The target is a nuclear transport factor 2 family protein from Oscillospiraceae, possibly a single domain of it: MHDILLAREKQFFVRVYTSDRSWLETVLHRDFLECGSSGRLFGREDTIQSLLALTGDRDITIYNYRCSALGPGCWLVNYMTGMGEDWYYRTSIWVGQAAPQLRFHQASRLVKRGMPTTY

The starting binder is a nanobody, numbered sequentially along its chain: EVQLAESGGGLVEPGGSLRLSCAASGRDFISYIMGWGRQAPGKQRELVATINSGGSTTYVDSVKGRFTISRDNAKNTVYLQMNSLKPEDTAVYYCNAQLEEGFILRILSWGQGTQVTVSS

The two are predicted to dock like this:
Amino acid sequence: MHDILLAREKQFFVRVYTSDRSWLETVLHRDFLECGSSGRLFGREDTIQSLLALTGDRDITIYNYRCSALGPGCWLVNYMTGMGEDWYYRTSIWVGQAAPQLRFHQASRLVKRGMPTTY
Amino acid sequence: EVQLAESGGGLVEPGGSLRLSCAASGRDFISYIMGWGRQAPGKQRELVATINSGGSTTYVDSVKGRFTISRDNAKNTVYLQMNSLKPEDTAVYYCNAQLEEGFILRILSWGQGTQVTVSS
Repeated sequence: MHDILLAREKQFFVRVYTSDRSWLETVLHRDFLECGSSGRLFGREDTIQSLLALTGDRDITIYNYRCSALGPGCWLVNYMTGMGEDWYYRTSIWVGQAAPQLRFHQASRLVKRGMPTTY
Repeated sequence: EVQLAESGGGLVEPGGSLRLSCAASGRDFISYIMGWGRQAPGKQRELVATINSGGSTTYVDSVKGRFTISRDNAKNTVYLQMNSLKPEDTAVYYCNAQLEEGFILRILSWGQGTQVTVSS
């Protein structure tokens, strides 16, 4: 599960996946919610429409990826993304036993500038 | 909200150069994906160039090798250096800012535009 969910997180930054509505409907839970770095909330359909509207890949590298089982069919994913001085801590909740769906994602801008050294 | 103010447009002969500037308000400039689009008369707006927070750039094929996007994070400013200008580069040029909201990008604003005219 660790490597499968890492691949899923990476796929959300690649247009070949985010331009495919069928793929988005497969991986996003019906009650999906995203809290963005501005503190705004985006539901499933808002997120699908915004992802479909992307015009290119995002140049994003995942750092310090962690995947923890919280119980049967429930995983907590944590990682960081960033470049230079601005860094984001990200949290995802995936649910489902055979085919996990993304239930929640949040990206929070870290107050401390520069790449974090511990996590 | 972020405010965008373009400058540097004008009339130039074919083969000439112009440098466009876009000043952005607010503290979060370093986190923005900045870009330039253009709209020629009777045509749809097309993307010209983008630059992300880490300095990675993209260009449409019609401007590669002639245009260079850059940013100065200390001055909250993005630039478009346009060299070897052609009559088909004639358009209103718009500055654009987007914010990474997690998996999605949210368009924060567009500038009002600056006219670039390339003619003899």

The site combines target helices, strands and loops, and the binder reaches it mainly through CDR3. Binder Phe103 sits among target Phe12, Phe13, Leu102 and His105, while binder Glu100 pairs with target Arg58 and Arg90. Every structure and outcome here comes from computer prediction, with nothing measured at the bench. Each step makes swaps in the incumbent, the best binder so far, and only an improvement replaces it.

Step 1. Is Asp28Phe/Ile104Thr predicted to enhance affinity, reduce it or leave it alone?

Result: Affinity-neutral, as predicted. In CDR3, Ile104 rests against target Phe42, Thr47 and Ser50; threonine instead hydrogen-bonds to Ser50 and packs against it and Leu51, perhaps an even trade. Phe28, in CDR1, only grazes target Arg109. The starting binder stays.

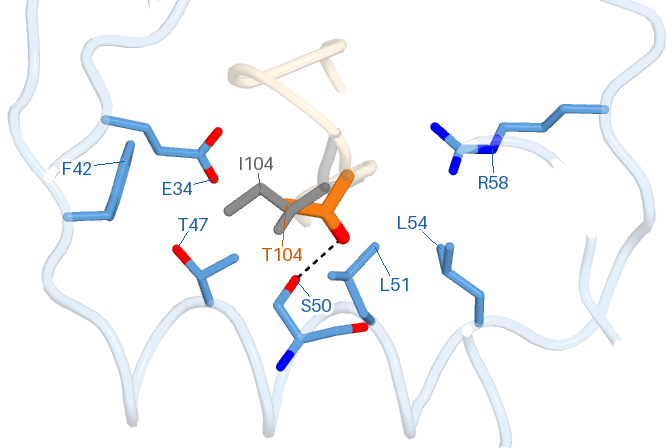
Ile104Thr near target Phe42, Thr47 and Ser50, with the old side chain gray, the new one orange and target residues blue. Here and below, any dashes link polar atoms that lie close in one sampled model; a bond that most other predictions lack is treated as absent in the text.

Step 2. What is your best estimate: does Ser56Asp/Phe103Ser/Arg106Met strengthen, weaken or preserve binding?

Result: Weakens it greatly, by this estimate, and no reliable pose emerges. Serine probably cannot fill the hydrophobic pocket that holds Phe103. Asp56 also puts a negative charge where serine bonded to target Asp59, so the blame may be shared.

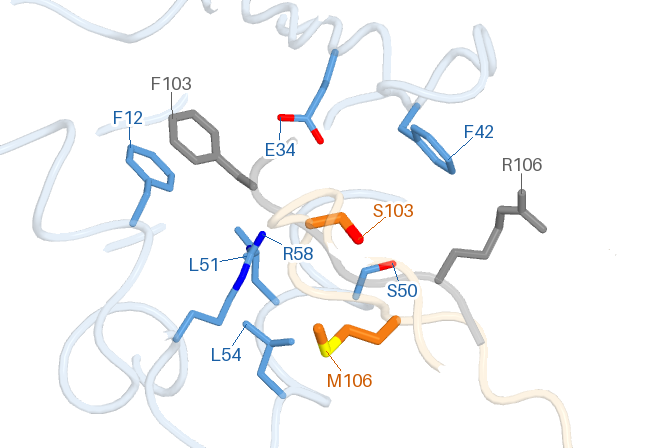
Phe103Ser/Arg106Met laid onto the earlier pose, near target Phe12, Glu34 and Phe42.

Step 3. True or false: with Ser31Arg/Ser56Lys/Thr57Ala, the binder is predicted to bind less well than the incumbent.

Result: False; it is predicted to bind better and becomes the incumbent. Arg31 trades serine's hydrogen bond to target Arg109 for packing, despite their like charges. In CDR2, Lys56 lies against target Asp59, a plausible charge match, while Ala57 makes no lasting contact. The gain belongs to the trio.

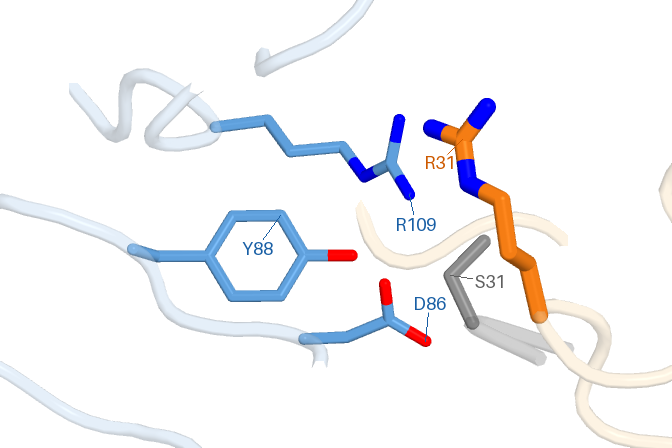
Ser31Arg beside target Asp86, Tyr88 and Arg109.

Step 4. Which label fits the prediction for Gly54Leu/Glu101Gln: beneficial, detrimental or neutral?

Result: Strongly detrimental in the model. Gln101 still hydrogen-bonds to target Ser37 and Ser38, but loses glutamate's packing on Phe42 and its backbone-to-backbone bond with Ser37. Binder residues 100, 102 and 104 lose backbone bonds too, suggesting a loosened CDR3. Leu54 adds packing on target Met83, though its bulk could also be at fault.

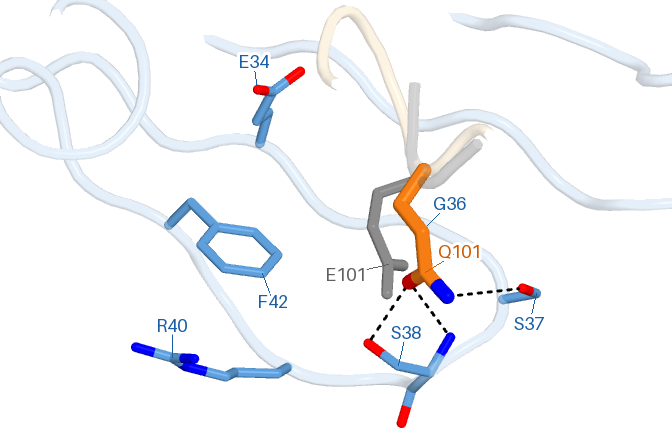
Glu101Gln with target Gly36, Ser37, Ser38 and Phe42.

Step 5. How would you categorise the predicted effect of Arg31Lys/Thr50Ile/Leu99Ala on affinity?

Result: Sharply affinity-reducing in the prediction. Lys31 still packs on target Arg109, and binder positions 50 and 99 had only faint contacts to lose. Yet the pose shifts, and CDR2 loses contacts with target Thr55, Asp59 and Met83. The local changes do not explain why.

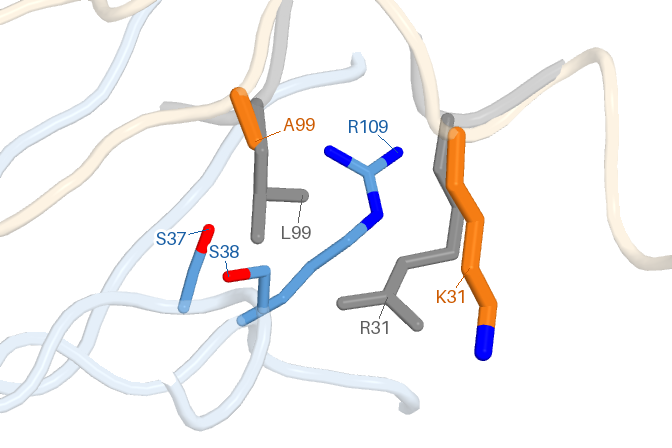
Arg31Lys/Leu99Ala near target Ser37, Ser38 and Arg109, with the old binder laid onto the new pose.

Step 6. Would you estimate that Gly54Ala/Glu100Leu/Phe103Tyr strengthens, weakens or preserves binding?

Result: Weakens it, by this estimate. Tyr103 keeps the pocket contacts and adds hydrogen bonds to target Glu9, Ser92 and His105, and Ala54 packs on target Met83. Leu100, however, gives up the salt bridges to target Arg58 and Arg90, which may outweigh those additions.

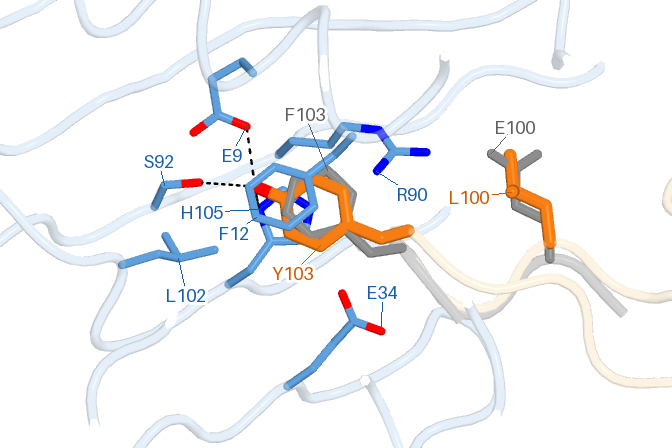
Phe103Tyr/Glu100Leu with target Glu9, Arg90, Ser92 and His105.

Step 7. True or false: Leu99Val/Phe103Met/Arg106Gly lowers predicted binding.

Result: False; predicted binding improves, and this is the new incumbent. Flexible, hydrophobic Met103 keeps phenylalanine's pocket partners and also packs on target Glu34. Gly106 gives up packing on target Arg40 and Phe42 but removes a positive charge beside Arg40, possibly relieving repulsion. Val99 has no stable contact. No swap can be credited alone.

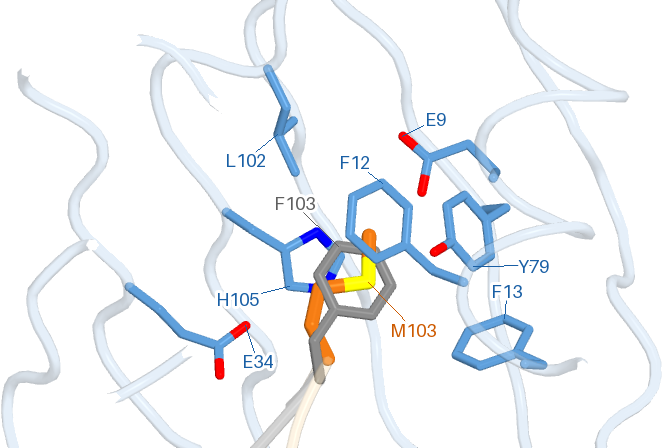
Phe103Met among target Phe12, Phe13, Glu34, Leu102 and His105.

Step 8. Choose a label for the modelled effect of Thr58Ser/Glu100Gln/Ile107Gln: beneficial, detrimental or neutral.

Result: Detrimental, as modelled. Gln100 hydrogen-bonds to target Arg58, but without a charge it forms neither salt bridge. Binder Ser58 loses threonine's hold on target Thr55 and Gly56, and Gln107 loses a backbone bond to target Arg40. Any of these could contribute.

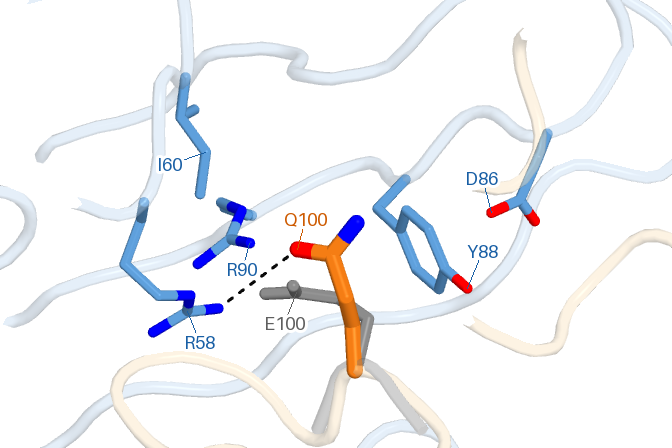
Glu100Gln near target Arg58, Tyr88 and Arg90.

Step 9. Is Gly102Tyr/Met103Ser/Leu105Glu expected to be affinity-enhancing, affinity-reducing or affinity-neutral?

Result: Heavily affinity-reducing by prediction, with no trustworthy pose. Gly102 bonds through its backbone to target Arg58 and Arg90, where a ring may not fit. Serine again likely underfills the pocket, and Glu105 puts a charge where leucine packed on target Leu54 and Arg58.

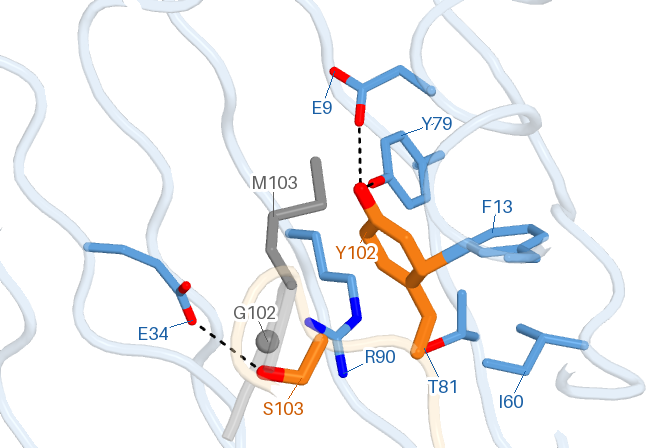
Met103Ser/Gly102Tyr near target Phe13, Glu34, Tyr79 and Arg90.

Step 10. By your estimate, does Arg31Lys/Gly102Ser strengthen, weaken or preserve binding?

Result: Weakens it severely, by this estimate; the model cannot place the binder with confidence. Even a small side chain at 102 may crowd the site or disfavor a bend that glycine allows. But Lys31, replacing an arginine packed on target Asp86 and Arg109, also featured in the loss at step 5, so the cause is unsettled.

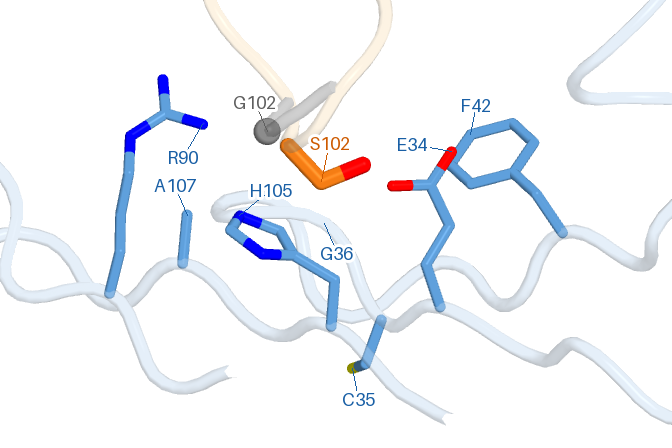
Gly102Ser near target Glu34, Gly36 and Arg90.

Step 11. True or false: with Thr50Asp/Tyr59Trp/Ile104Tyr, predicted binding falls below the incumbent's.

Result: True, it is predicted to bind far less well, and the pose is uncertain. Ile104 fits among target Phe42, Thr47, Ser50 and Leu51, a space that accepted threonine but may be too tight for tyrosine. The other swaps alter the CDR2 face where binder Thr50 hydrogen-bonds to target Thr55.

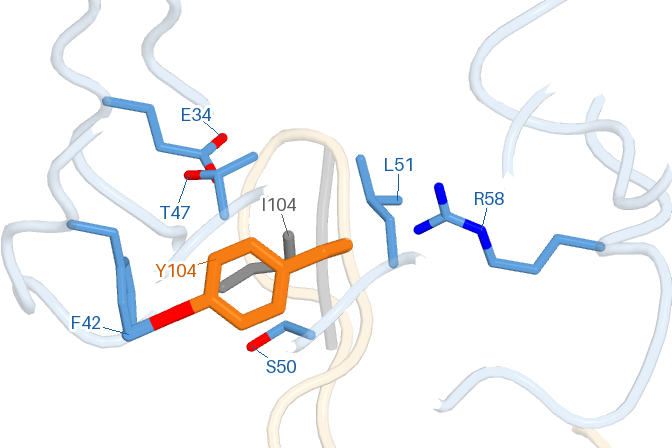
Ile104Tyr among target Phe42, Thr47, Ser50 and Leu51.

Step 12. Does the model label Glu100Leu/Met103Tyr/Ile107Pro beneficial, detrimental or neutral?

Result: Detrimental, in the model. Tyr103 again bonds to target Glu9, Ser92 and His105, Leu100 again forfeits both salt bridges, and Pro107 loses the backbone bond to target Arg40. Lost charge at 100 is the thread shared with steps 6 and 8. Tyr103 never appears without Leu100, so its own worth is unknown.

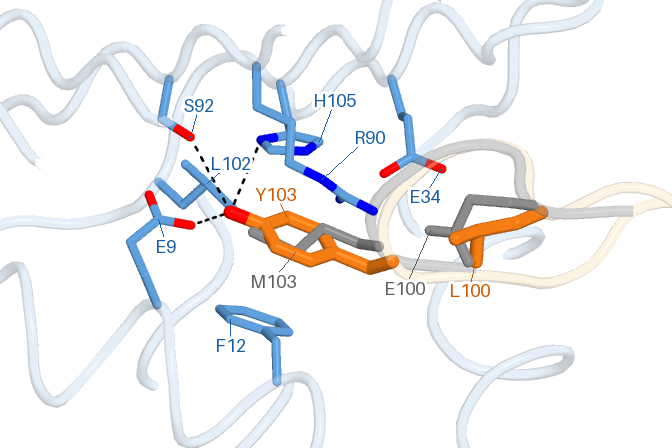
Met103Tyr/Glu100Leu with target Glu9, Phe12, Arg90 and Ser92.

Step 13. Categorise Asp28Gly/Asn52Tyr by its predicted effect on affinity.

Result: Affinity-enhancing, as predicted, and both swaps carry forward. Tyr52 exchanges asparagine's hydrogen bond to target Asp59 for packing across Arg58 and Asp59. Binder Lys56 and Thr58 also gain bonds to this target loop. Position 28 has no steady contact either way, so the ring is the likelier contributor, though it is not tested alone.

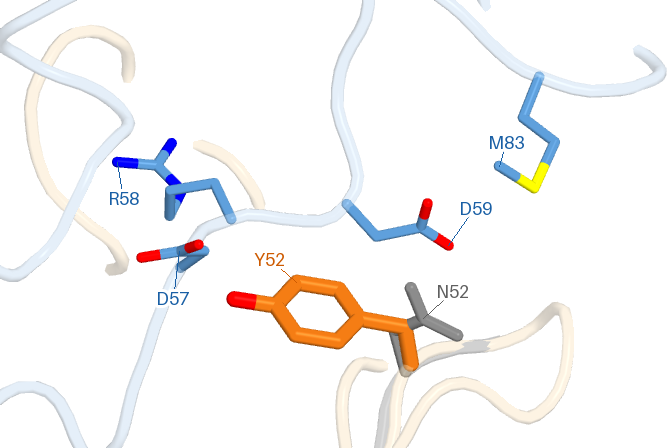
Asn52Tyr beside target Asp57, Arg58 and Asp59.

Step 14. What would you estimate for Tyr52Phe/Leu108Ile: stronger, weaker or preserved binding?

Result: Preserved, by this estimate, so the incumbent stays. Phe52 covers target Arg58 and Asp59 just as tyrosine does, suggesting that the ring matters more than the hydroxyl. Binder position 108 only brushes target Arg40 with either side chain.

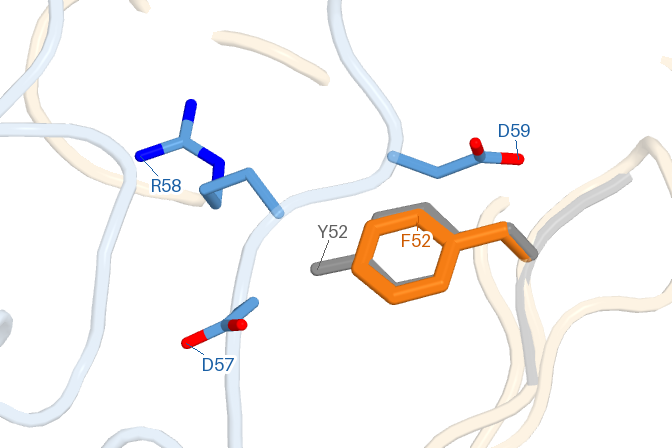
Tyr52Phe beside target Asp57, Arg58 and Asp59.

Step 15. True or false: Gly102Phe/Ile104Pro/Leu105Arg is predicted to bind less well than the incumbent.

Result: True, far less well in the prediction, and without a dependable pose. Phe102 adds bulk at the closely held glycine, proline constrains the backbone at 104, and Arg105 brings a like charge to where leucine met target Arg58. Each is a plausible cause.

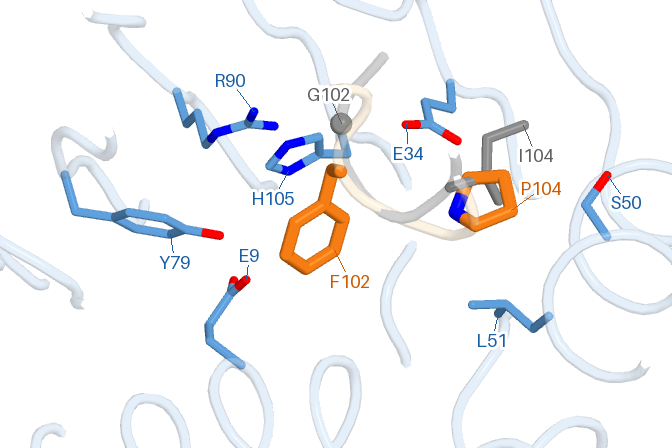
Gly102Phe/Ile104Pro near target Glu34, Ser50, Leu51 and Arg90.

Step 16. Pick the predicted label for Thr50Val/Tyr52Pro/Leu105Gly: beneficial, detrimental or neutral.

Result: Strongly detrimental, as modelled. Val50 lacks the hydroxyl that bonded to target Thr55, Pro52 loses the ring's packing, and Gly105 no longer covers target Leu54. The pose shifts and CDR3 seems to slip along the site: Gly105 now makes the backbone bonds to target Glu34 and Arg58 that Met103 made.

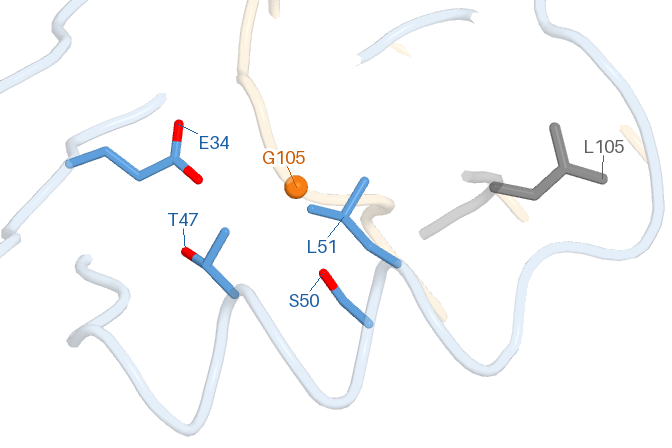
Leu105Gly near target Glu34, Thr47, Ser50 and Leu51, with the old binder laid onto the new pose.

Step 17. Is Thr50Trp/Tyr59Asn predicted to enhance affinity, reduce it or leave it alone?

Result: Greatly affinity-reducing, by prediction. Binder Thr50 and Tyr59 both hydrogen-bond to target Thr55, the latter through its backbone. Trp50 merely skims target Asp57, Asn59 makes no lasting contact, and binder Tyr52 comes off target Arg58. The bulky tryptophan may be pushing CDR2 out of place.

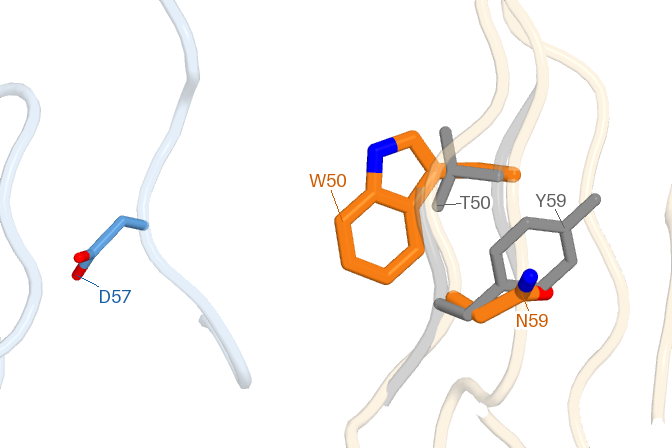
Thr50Trp/Tyr59Asn near target Asp57, with the old binder laid onto the new pose.

The best design is the incumbent from step 13, which carries the swaps of steps 3, 7 and 13. It has a confidently modelled interface and is predicted to bind far better than the start: EVQLAESGGGLVEPGGSLRLSCAASGRGFIRYIMGWGRQAPGKQRELVATIYSGGKATYVDSVKGRFTISRDNAKNTVYLQMNSLKPEDTAVYYCNAQVEEGMILGILSWGQGTQVTVSS

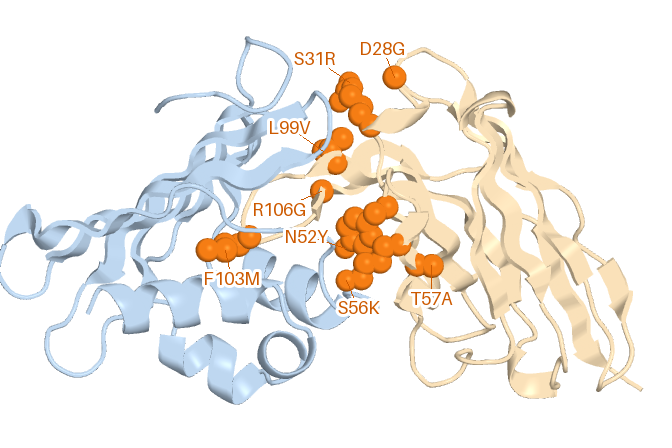
The final complex, target pale blue and binder pale orange, with side chains that differ from the start as orange spheres.

What does this target want from a binder? The predictions favor a CDR3 with glutamate at 100 for target Arg58 and Arg90, glutamate at 101 for the target's Ser37, Ser38 and Arg40, and glycine at 102. They favor methionine or phenylalanine at 103 in the pocket by target Phe12 and Phe13, a compact branched residue at 104, and leucine at 105 against target Leu54. Binder Arg106, beside target Arg40, appears dispensable.

Outside CDR3, they favor threonines at binder positions 50 and 58 facing target Thr55, an aromatic ring at 52 over target Arg58 and Asp59, lysine at 56 and arginine at 31. They disfavor removing the charge at 100 or 101, any tested replacement at 50, 102 or 105, serine at 103, and tyrosine or proline at 104. Because the swaps came in groups, these preferences remain inferences, firmest where several steps agree.